Interviewer: A tyrosine stands out among the aliphatic side chains of the N-terminal helix in our target, cytochrome b-c1 complex subunit 7 from Stramenopiles. The target reads: MIGALAKLYQRQVGKSLRQLGLRYDDALVEVAEVNKAVSWLGKEEKVARQRRLVRASDLSFKRAYLPEDIQAIQEPMNFYLDDKVEEVRKLGDERNKLTKW

The edits apply to a 76-residue minibinder, which starts as: SEELRMAEEFLNFMNRFDRMINLGIRVYRRNIREARRRGDREKAEFYEIKLRLEKSLKEKAEEPRRLMEALVAALQ

The two are predicted to dock like this:
Amino acid sequence: MIGALAKLYQRQVGKSLRQLGLRYDDALVEVAEVNKAVSWLGKEEKVARQRRLVRASDLSFKRAYLPEDIQAIQEPMNFYLDDKVEEVRKLGDERNKLTKW
Amino acid sequence: SEELRMAEEFLNFMNRFDRMINLGIRVYRRNIREARRRGDREKAEFYEIKLRLEKSLKEKAEEPRRLMEALVAALQ
């Protein structure tokens, strides 16, 4: 029962992201690790990310959602920063080890 | 037990999402103030976009959260 509720909650978060045309990682807080990971995106990925953010902001201001057919092709669970954030953490860990002598 | 483990997974996901949203609101409010103080309009506008998005996600998550809380309470 609880596992089904967790899946239901996750599905509702995904629906909210899809309605605004966002990916989960678009909503990550812009702390140093995330900013560094974003700086590693390709130029076109950065432009696409910015366009998603601006579109979502406009939709939110208008209290509107994407058309259903456009919502269906969204990738709300595309965690496109995960590997980069992990690499940033790994590099930070190596630096910390070198300074703990 | 399986039910306890599922409860922990549910709470972890819900709390992680909630913490992310609330942290974002605090961080972006501060970043907007600092950018405006410096006269950095472009960064202020960017952080204003992010703040609006975090608030919108928080509002959209309120009903699913209430439903989940009610269902969990009914199971206890």
């Amino acid at each position: 029962m609880i596992g089904a509720l967790a899946k239901l909650y996750q599905r509702q978060v995904g629906k909210s992201l899809r309605q605004l045309g966002l990916r989960y990682d678009d909503a990550l807080v812009e702390v140093a690790e995330v900013n560094k990971a974003v700086s590693w995106l390709g130029k076109e990925e950065k432009v696409a990310r910015q366009r998603r953010l601006v579109r979502a902001s406009d939709l939110s201001f208008k209290r509107a959602y994407l058309p259903e057919d456009i919502q269906a092709i969204q990738e709300p669970m595309n965690f496109y920063l995960d590997d980069k954030v992990e690499e940033v953490r790994k590099l930070g860990d190596e630096r910390n080890k070198l300074t703990k002598w | 037990s399986e039910e306890l483990r599922m409860a922990e997974e549910f709470l972890n996901f819900m709390n992680r999402f909630d913490r992310m949203i609330n942290l974002g609101i605090r961080v972006y409010r501060r970043n907007i103030r600092e950018a405006r103080r410096r006269g950095d309009r472009e960064k202020a506008e960017f952080y204003e976009i992010k703040l609006r998005l975090e608030k919108s996600l928080k509002e959209k998550a309120e009903e699913p959260r209430r439903l989940m809380e009610a269902l969990v309470a009914a199971l206890q």

Designer: All structures and binding effects here come from computation, not measurement. Each trial is compared with the reference, the best design so far, beginning with this one.

Interviewer: Take p.Met14Val. Binder Met14 has no assignable partner, since the starting design has no reliable placement. Would the variant be preferred for engaging the target?

Designer: No; neither is predicted to bind better. The placement stays uncertain with the smaller valine.

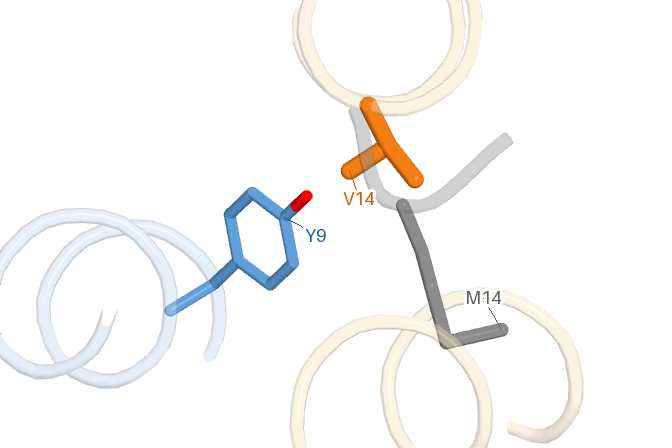
The p.Met14Val edit and target Tyr9, with the old side chain gray, the new one orange and target residues blue. In every panel, a dashed line is a polar contact in that particular model; the text follows the consensus of the predictions, so the two can differ.

Interviewer: Give me a call on p.Arg65Met, in the second helix, also without known partners: keep, cut, or indifferent?

Designer: Indifferent; predicted binding is flat. Removing the charge leaves the docking unresolved.

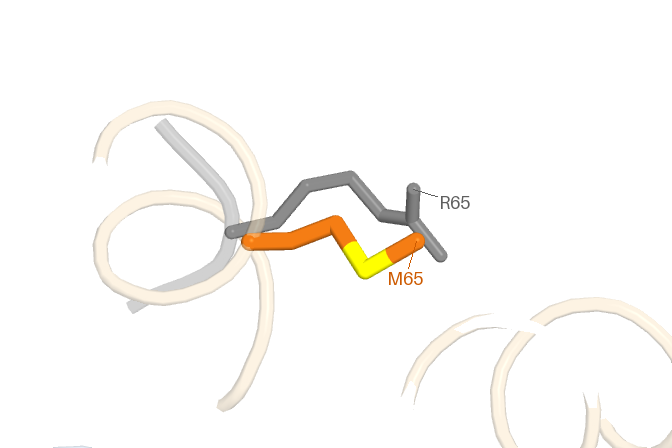
The p.Arg65Met edit, with the old binder overlaid on the new pose and no target residue near enough to draw.

Interviewer: Does p.Met6Ala, trimming a first-helix residue whose contacts are unknown, make the binder less effective?

Designer: No; it is modelled as equally effective, and still offers no trustworthy interface to interpret.

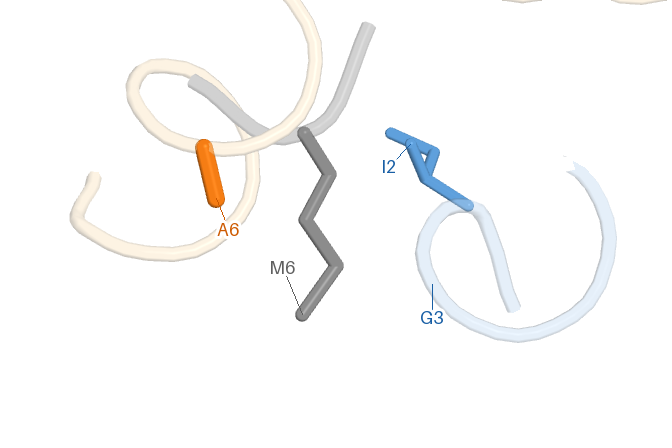
The p.Met6Ala edit with target Ile2 and Gly3.

Interviewer: Neither methionine in p.Met20Glu with p.Met68Phe has a defined partner. Keep or toss, binding-wise?

Designer: Either; computed binding is unaffected. The added acid and ring settle no binding mode, and the starting design remains the reference.

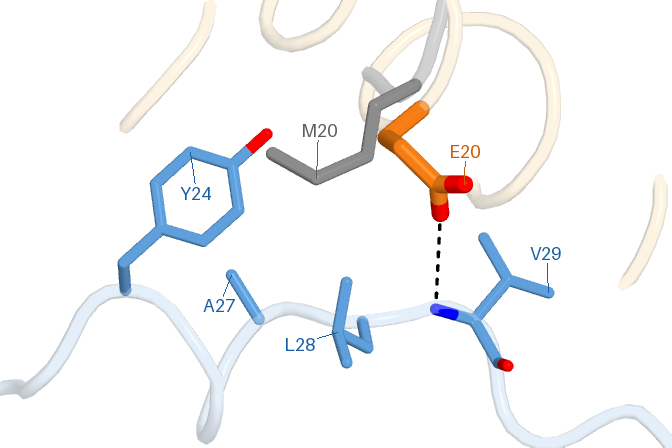
The p.Met20Glu edit with target Tyr24, Ala27, Leu28 and Val29.

Interviewer: Next, p.Arg52Tyr and p.Glu54Asn replace charged second-helix residues with undetermined contacts. Would this variant be preferred?

Designer: Yes, it is predicted to bind better and becomes the reference. The binder now has a placement, with its Tyr52 grazing target Leu20 and Ser60, and its Asn54 brushing target Ala27. Removing the glutamate might ease repulsion near target Asp26 and Glu30, but this trial cannot separate the edits.

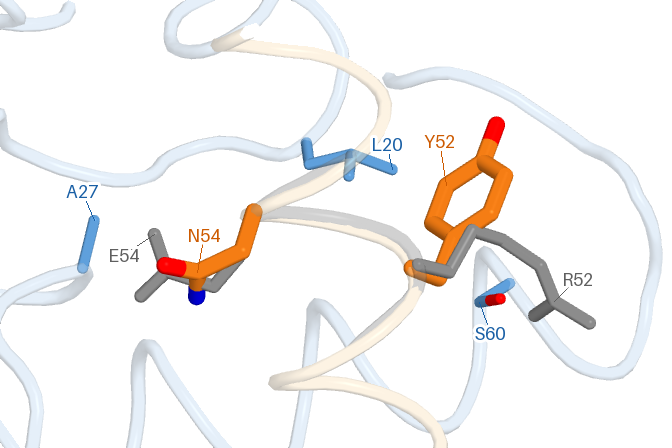
The p.Arg52Tyr and p.Glu54Asn edits with target Leu20, Ala27 and Ser60, the old binder overlaid on the new pose.

Interviewer: In the first helix, binder Phe17 rests against target Tyr24. Your call on p.Phe17Gln?

Designer: Keep; predicted binding improves greatly, so it joins the reference. Gln17 lies against target Tyr24 and Phe79 and hydrogen-bonds to Asp82. Binder Arg16 gains a salt bridge to target Asp82 and contact with Glu86, while binder Leu57 reaches target Tyr24. Binder Phe13, Met20 and Lys60 give up interactions with target Tyr24, Val29 and Gln12, respectively. An amide probably suits this border between aromatic and acidic residues better than a nonpolar ring.

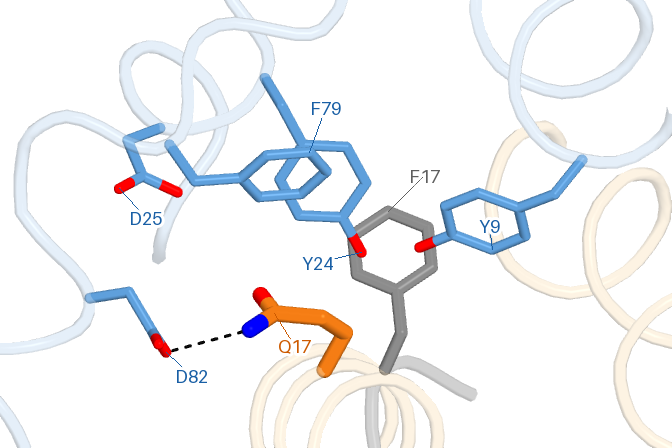
The p.Phe17Gln edit with target Tyr9, Tyr24, Asp25, Phe79 and Asp82.

Interviewer: Binder Tyr52 now has no lasting partner. Does reverting it, p.Tyr52Arg, render the binder less effective?

Designer: No, more effective in the prediction, and the reversion carries forward. Arg52 hydrogen-bonds to target Ser60, which may outweigh the like charge of target Arg63 nearby. That hints that p.Glu54Asn drives the earlier paired gain, although the background differs.

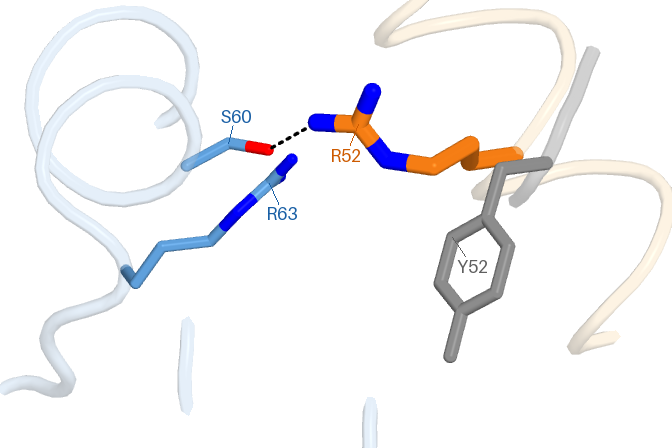
The p.Tyr52Arg edit with target Ser60 and Arg63.

Interviewer: Binder Arg16 forms salt bridges with target Asp82 and Glu86, also leaning on the latter. Keep or toss p.Arg16Lys?

Designer: Either; expected binding is about the same, so arginine stays. Lys16 bridges only to target Asp82. Binder Gln17 loses its hydrogen bond, and some packing on target Tyr9 and Tyr24 goes too. Pairing with either acid may be enough.

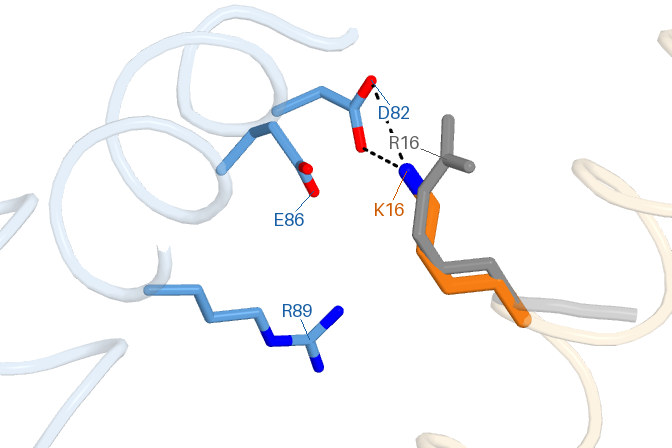
The p.Arg16Lys edit with target Asp82, Glu86 and Arg89.

Interviewer: Binder Phe13 contacts target Tyr9 and Phe79, and binder Lys60 lies along target Gln12 and Val13. Would p.Phe13Lys with p.Lys60Asn be preferred?

Designer: No; neither design is predicted to bind better. Lys13 finds no stable partner, whereas Asn60 keeps the packing and hydrogen-bonds to target Ser16 and the Gln12 backbone. Binder Gln17 trades target Phe79 for a hydrogen bond to Tyr9, and binder Arg16 loses its bridge to target Asp82. Gains and losses may cancel.

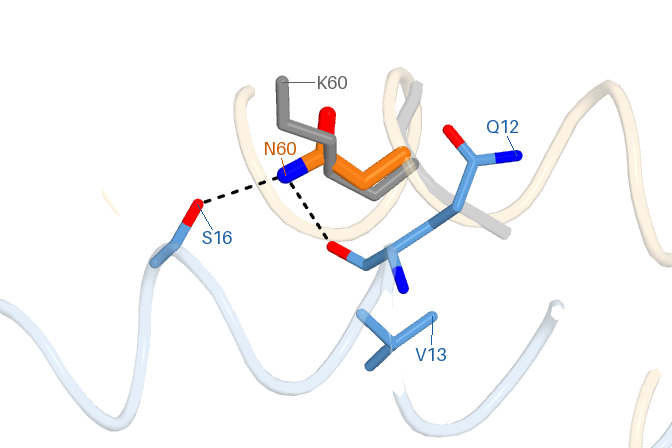
The p.Lys60Asn edit with target Gln12, Val13 and Ser16.

Interviewer: Binder Glu3 only skims target Ile2, as binder Ile21 does target Tyr24. Keep, cut, or indifferent on p.Glu3Arg with p.Ile21Glu?

Designer: Cut; modelled binding worsens sharply. Arg3 still skims target Ile2, and Glu21 holds nothing consistently. Binder Gln17 gains a hydrogen bond to target Tyr24, but binder Arg16 loses its bridges to target Asp82 and Glu86. The new acid may disturb docking against an acidic surface, though either edit could be responsible.

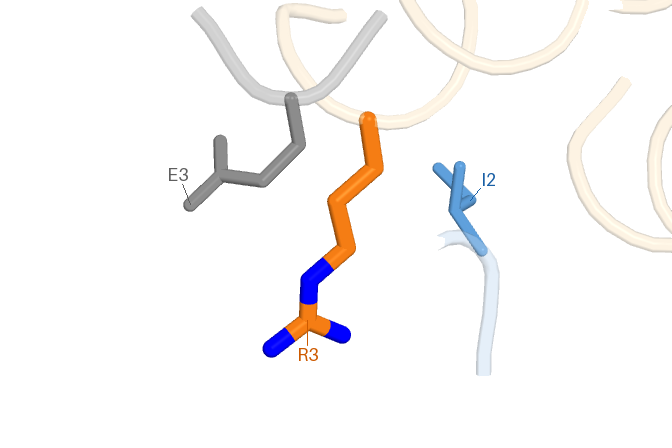
The p.Glu3Arg edit with target Ile2.

Interviewer: Binder Ala7 sits against target Ile2, and binder Leu53 against target Ala27. Do p.Ala7Tyr and p.Leu53Tyr make it less effective?

Designer: Yes, far less effective by prediction. Tyr7 still meets target Ile2, while Tyr53 presses on target Leu20, Leu22 and Ala56, hydrogen-bonding to that alanine's backbone. However, binder Tyr28 loses its hydrogen bond to target Glu30, and binder Lys50 and Leu71 lose packing on target Ala27 and Ile2. Extra bulk at either position plausibly displaces neighbouring contacts.

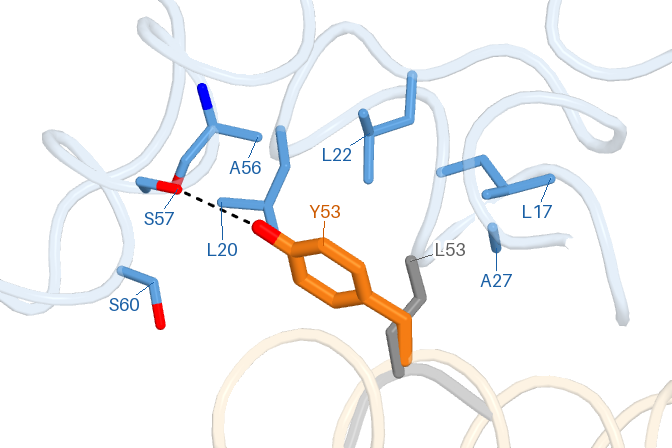
The p.Leu53Tyr edit with target residues including Leu20, Leu22, Ala27 and Ala56.

Interviewer: Binder Arg19 sits near the similarly charged target Arg89, and binder Met20 touches target Leu28. Keep or toss p.Arg19Gln with p.Met20Trp?

Designer: Either; predicted binding hardly moves, and the reference stands. Gln19 has no regular partner, while Trp20 spreads across target Leu28, Val29, Val31, Val34, Val85 and Arg89. The contacts don't explain why less repulsion and broader packing bring no gain.

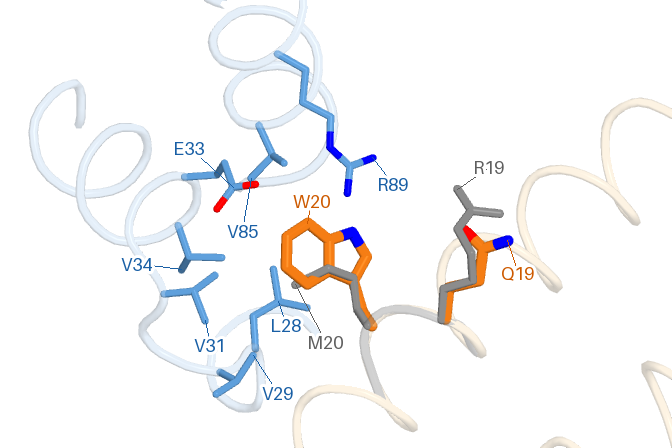
The p.Met20Trp and p.Arg19Gln edits with target residues including Leu28, Val29, Val31, Val34, Val85 and Arg89.

Interviewer: Binder Ile49 meets target Ser60, and binder Lys60 still lies along target Gln12 and Val13. Would p.Ile49Phe with p.Lys60Gly be preferred?

Designer: Yes, it is computed to bind better, and both edits enter the reference. Phe49 nestles among target Leu22, Leu53, Ala56, Ser57 and Ser60, while the Gly60 backbone hydrogen-bonds to target Gln12. Binder Leu57 gains target Val13, though packing on target Glu86 and Phe79 thins. The ring may cover a largely nonpolar patch and glycine may allow closer approach, but neither is tested alone.

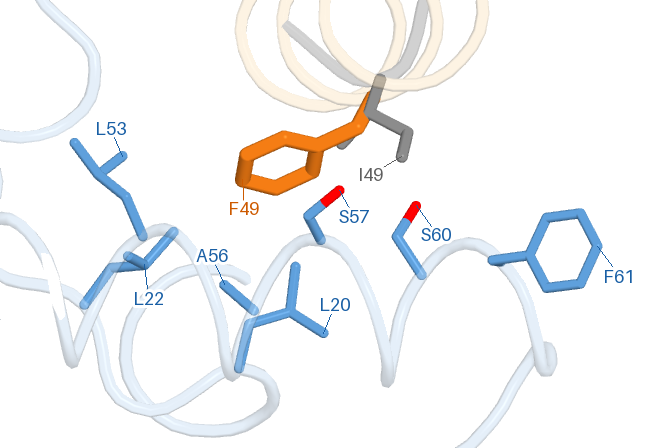
The p.Ile49Phe edit with target residues including Leu22, Leu53, Ala56, Ser57 and Ser60.

Interviewer: Binder Ala61 abuts target Tyr9. What is your call on p.Ala61Ser?

Designer: Indifferent; modelled binding is flat, so alanine stays. Ser61 lightly touches target Tyr9 and Val13, and is probably small enough to be tolerated.

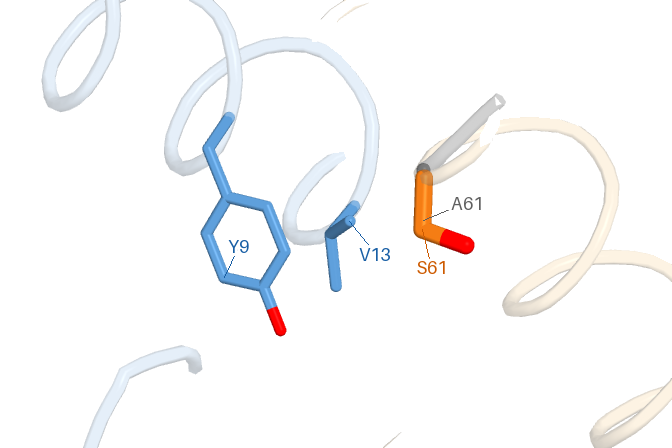
The p.Ala61Ser edit with target Tyr9 and Val13.

Interviewer: Binder Phe13 contacts target Tyr9 and Phe79, and binder Met68 target Leu5. Do p.Phe13Ile and p.Met68Trp render it less effective?

Designer: No; it is predicted to be equally effective, and neither is adopted. Ile13 loses dependable contact, while Trp68 covers target Ile2, Leu5 and Ala6. Target Ile2, Tyr9 and Gln12 switch binder partners, suggesting an even exchange.

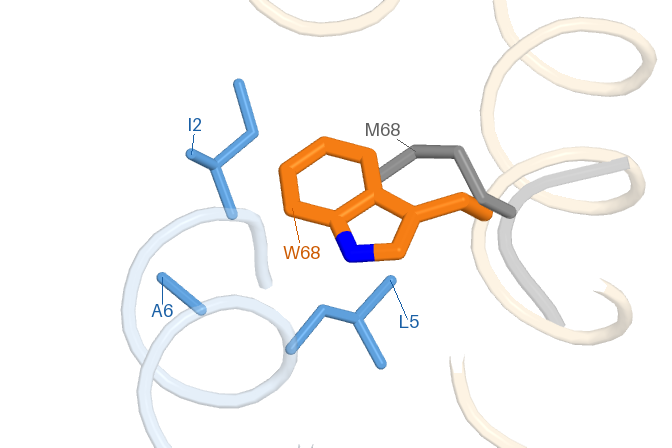
The p.Met68Trp edit with target Ile2, Leu5 and Ala6.

Interviewer: And p.Phe13Leu alone, replacing that same ring against target Tyr9 and Phe79: keep or toss?

Designer: Either; computed binding is essentially unchanged, so phenylalanine remains. Leu13 makes no persistent contact, and binder Phe10 leaves target Tyr9, which gains a hydrogen bond with binder Gln17. That bond appears with every replacement of binder Phe13 and may compensate for the ring.

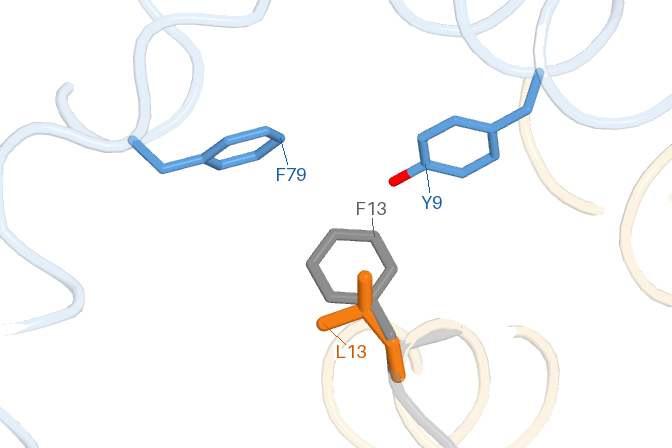
The p.Phe13Leu edit with target Tyr9 and Phe79.

Interviewer: Which design comes out best overall?

Designer: The one carrying p.Phe17Gln, p.Ile49Phe, p.Glu54Asn and p.Lys60Gly. It has a confidently modelled interface and is predicted to bind far better than the start: SEELRMAEEFLNFMNRQDRMINLGIRVYRRNIREARRRGDREKAEFYEFKLRLNKSLKEGAEEPRRLMEALVAALQ

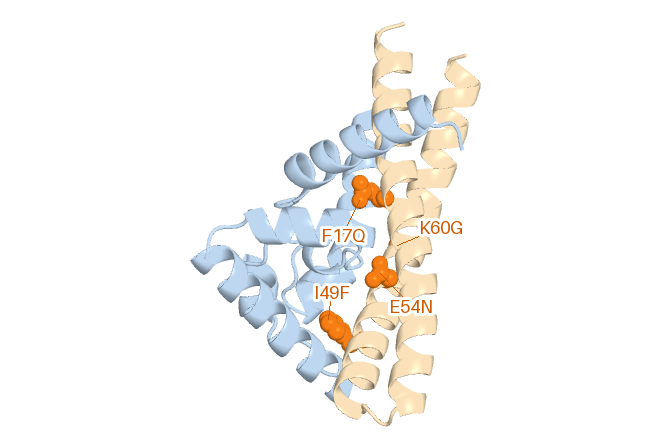
The whole final complex, with the target pale blue, the binder pale orange and side chains differing from the start as orange spheres.

Interviewer: So what does this target want from a binder?

Designer: The predictions favor two helices presenting nonpolar side chains to the target's N-terminal helix. Binder Phe10, Met14, Ala61 and Pro64 gather around target Tyr9, while binder Ala7, Leu67, Met68 and Leu71 cover target Ile2 and Leu5.

Near the target's acids, they favor amides and positive charges: binder Gln17 beside target Tyr24, binder Asn54 hydrogen-bonding to the target Ala27 backbone, binder Lys50 pairing with target Glu30, and arginine or lysine at binder position 16. Arginine beats tyrosine at binder position 52, facing target Ser60. An aromatic ring at binder position 49 is favored together with glycine at 60.

Binder position 13 tolerates varied side chains, and variants with tryptophan at 20 or 68 add contacts without predicted benefit. The combinations to avoid, by these predictions, are bulky tyrosines at binder positions 7 and 53, and arginine at 3 with glutamate at 21.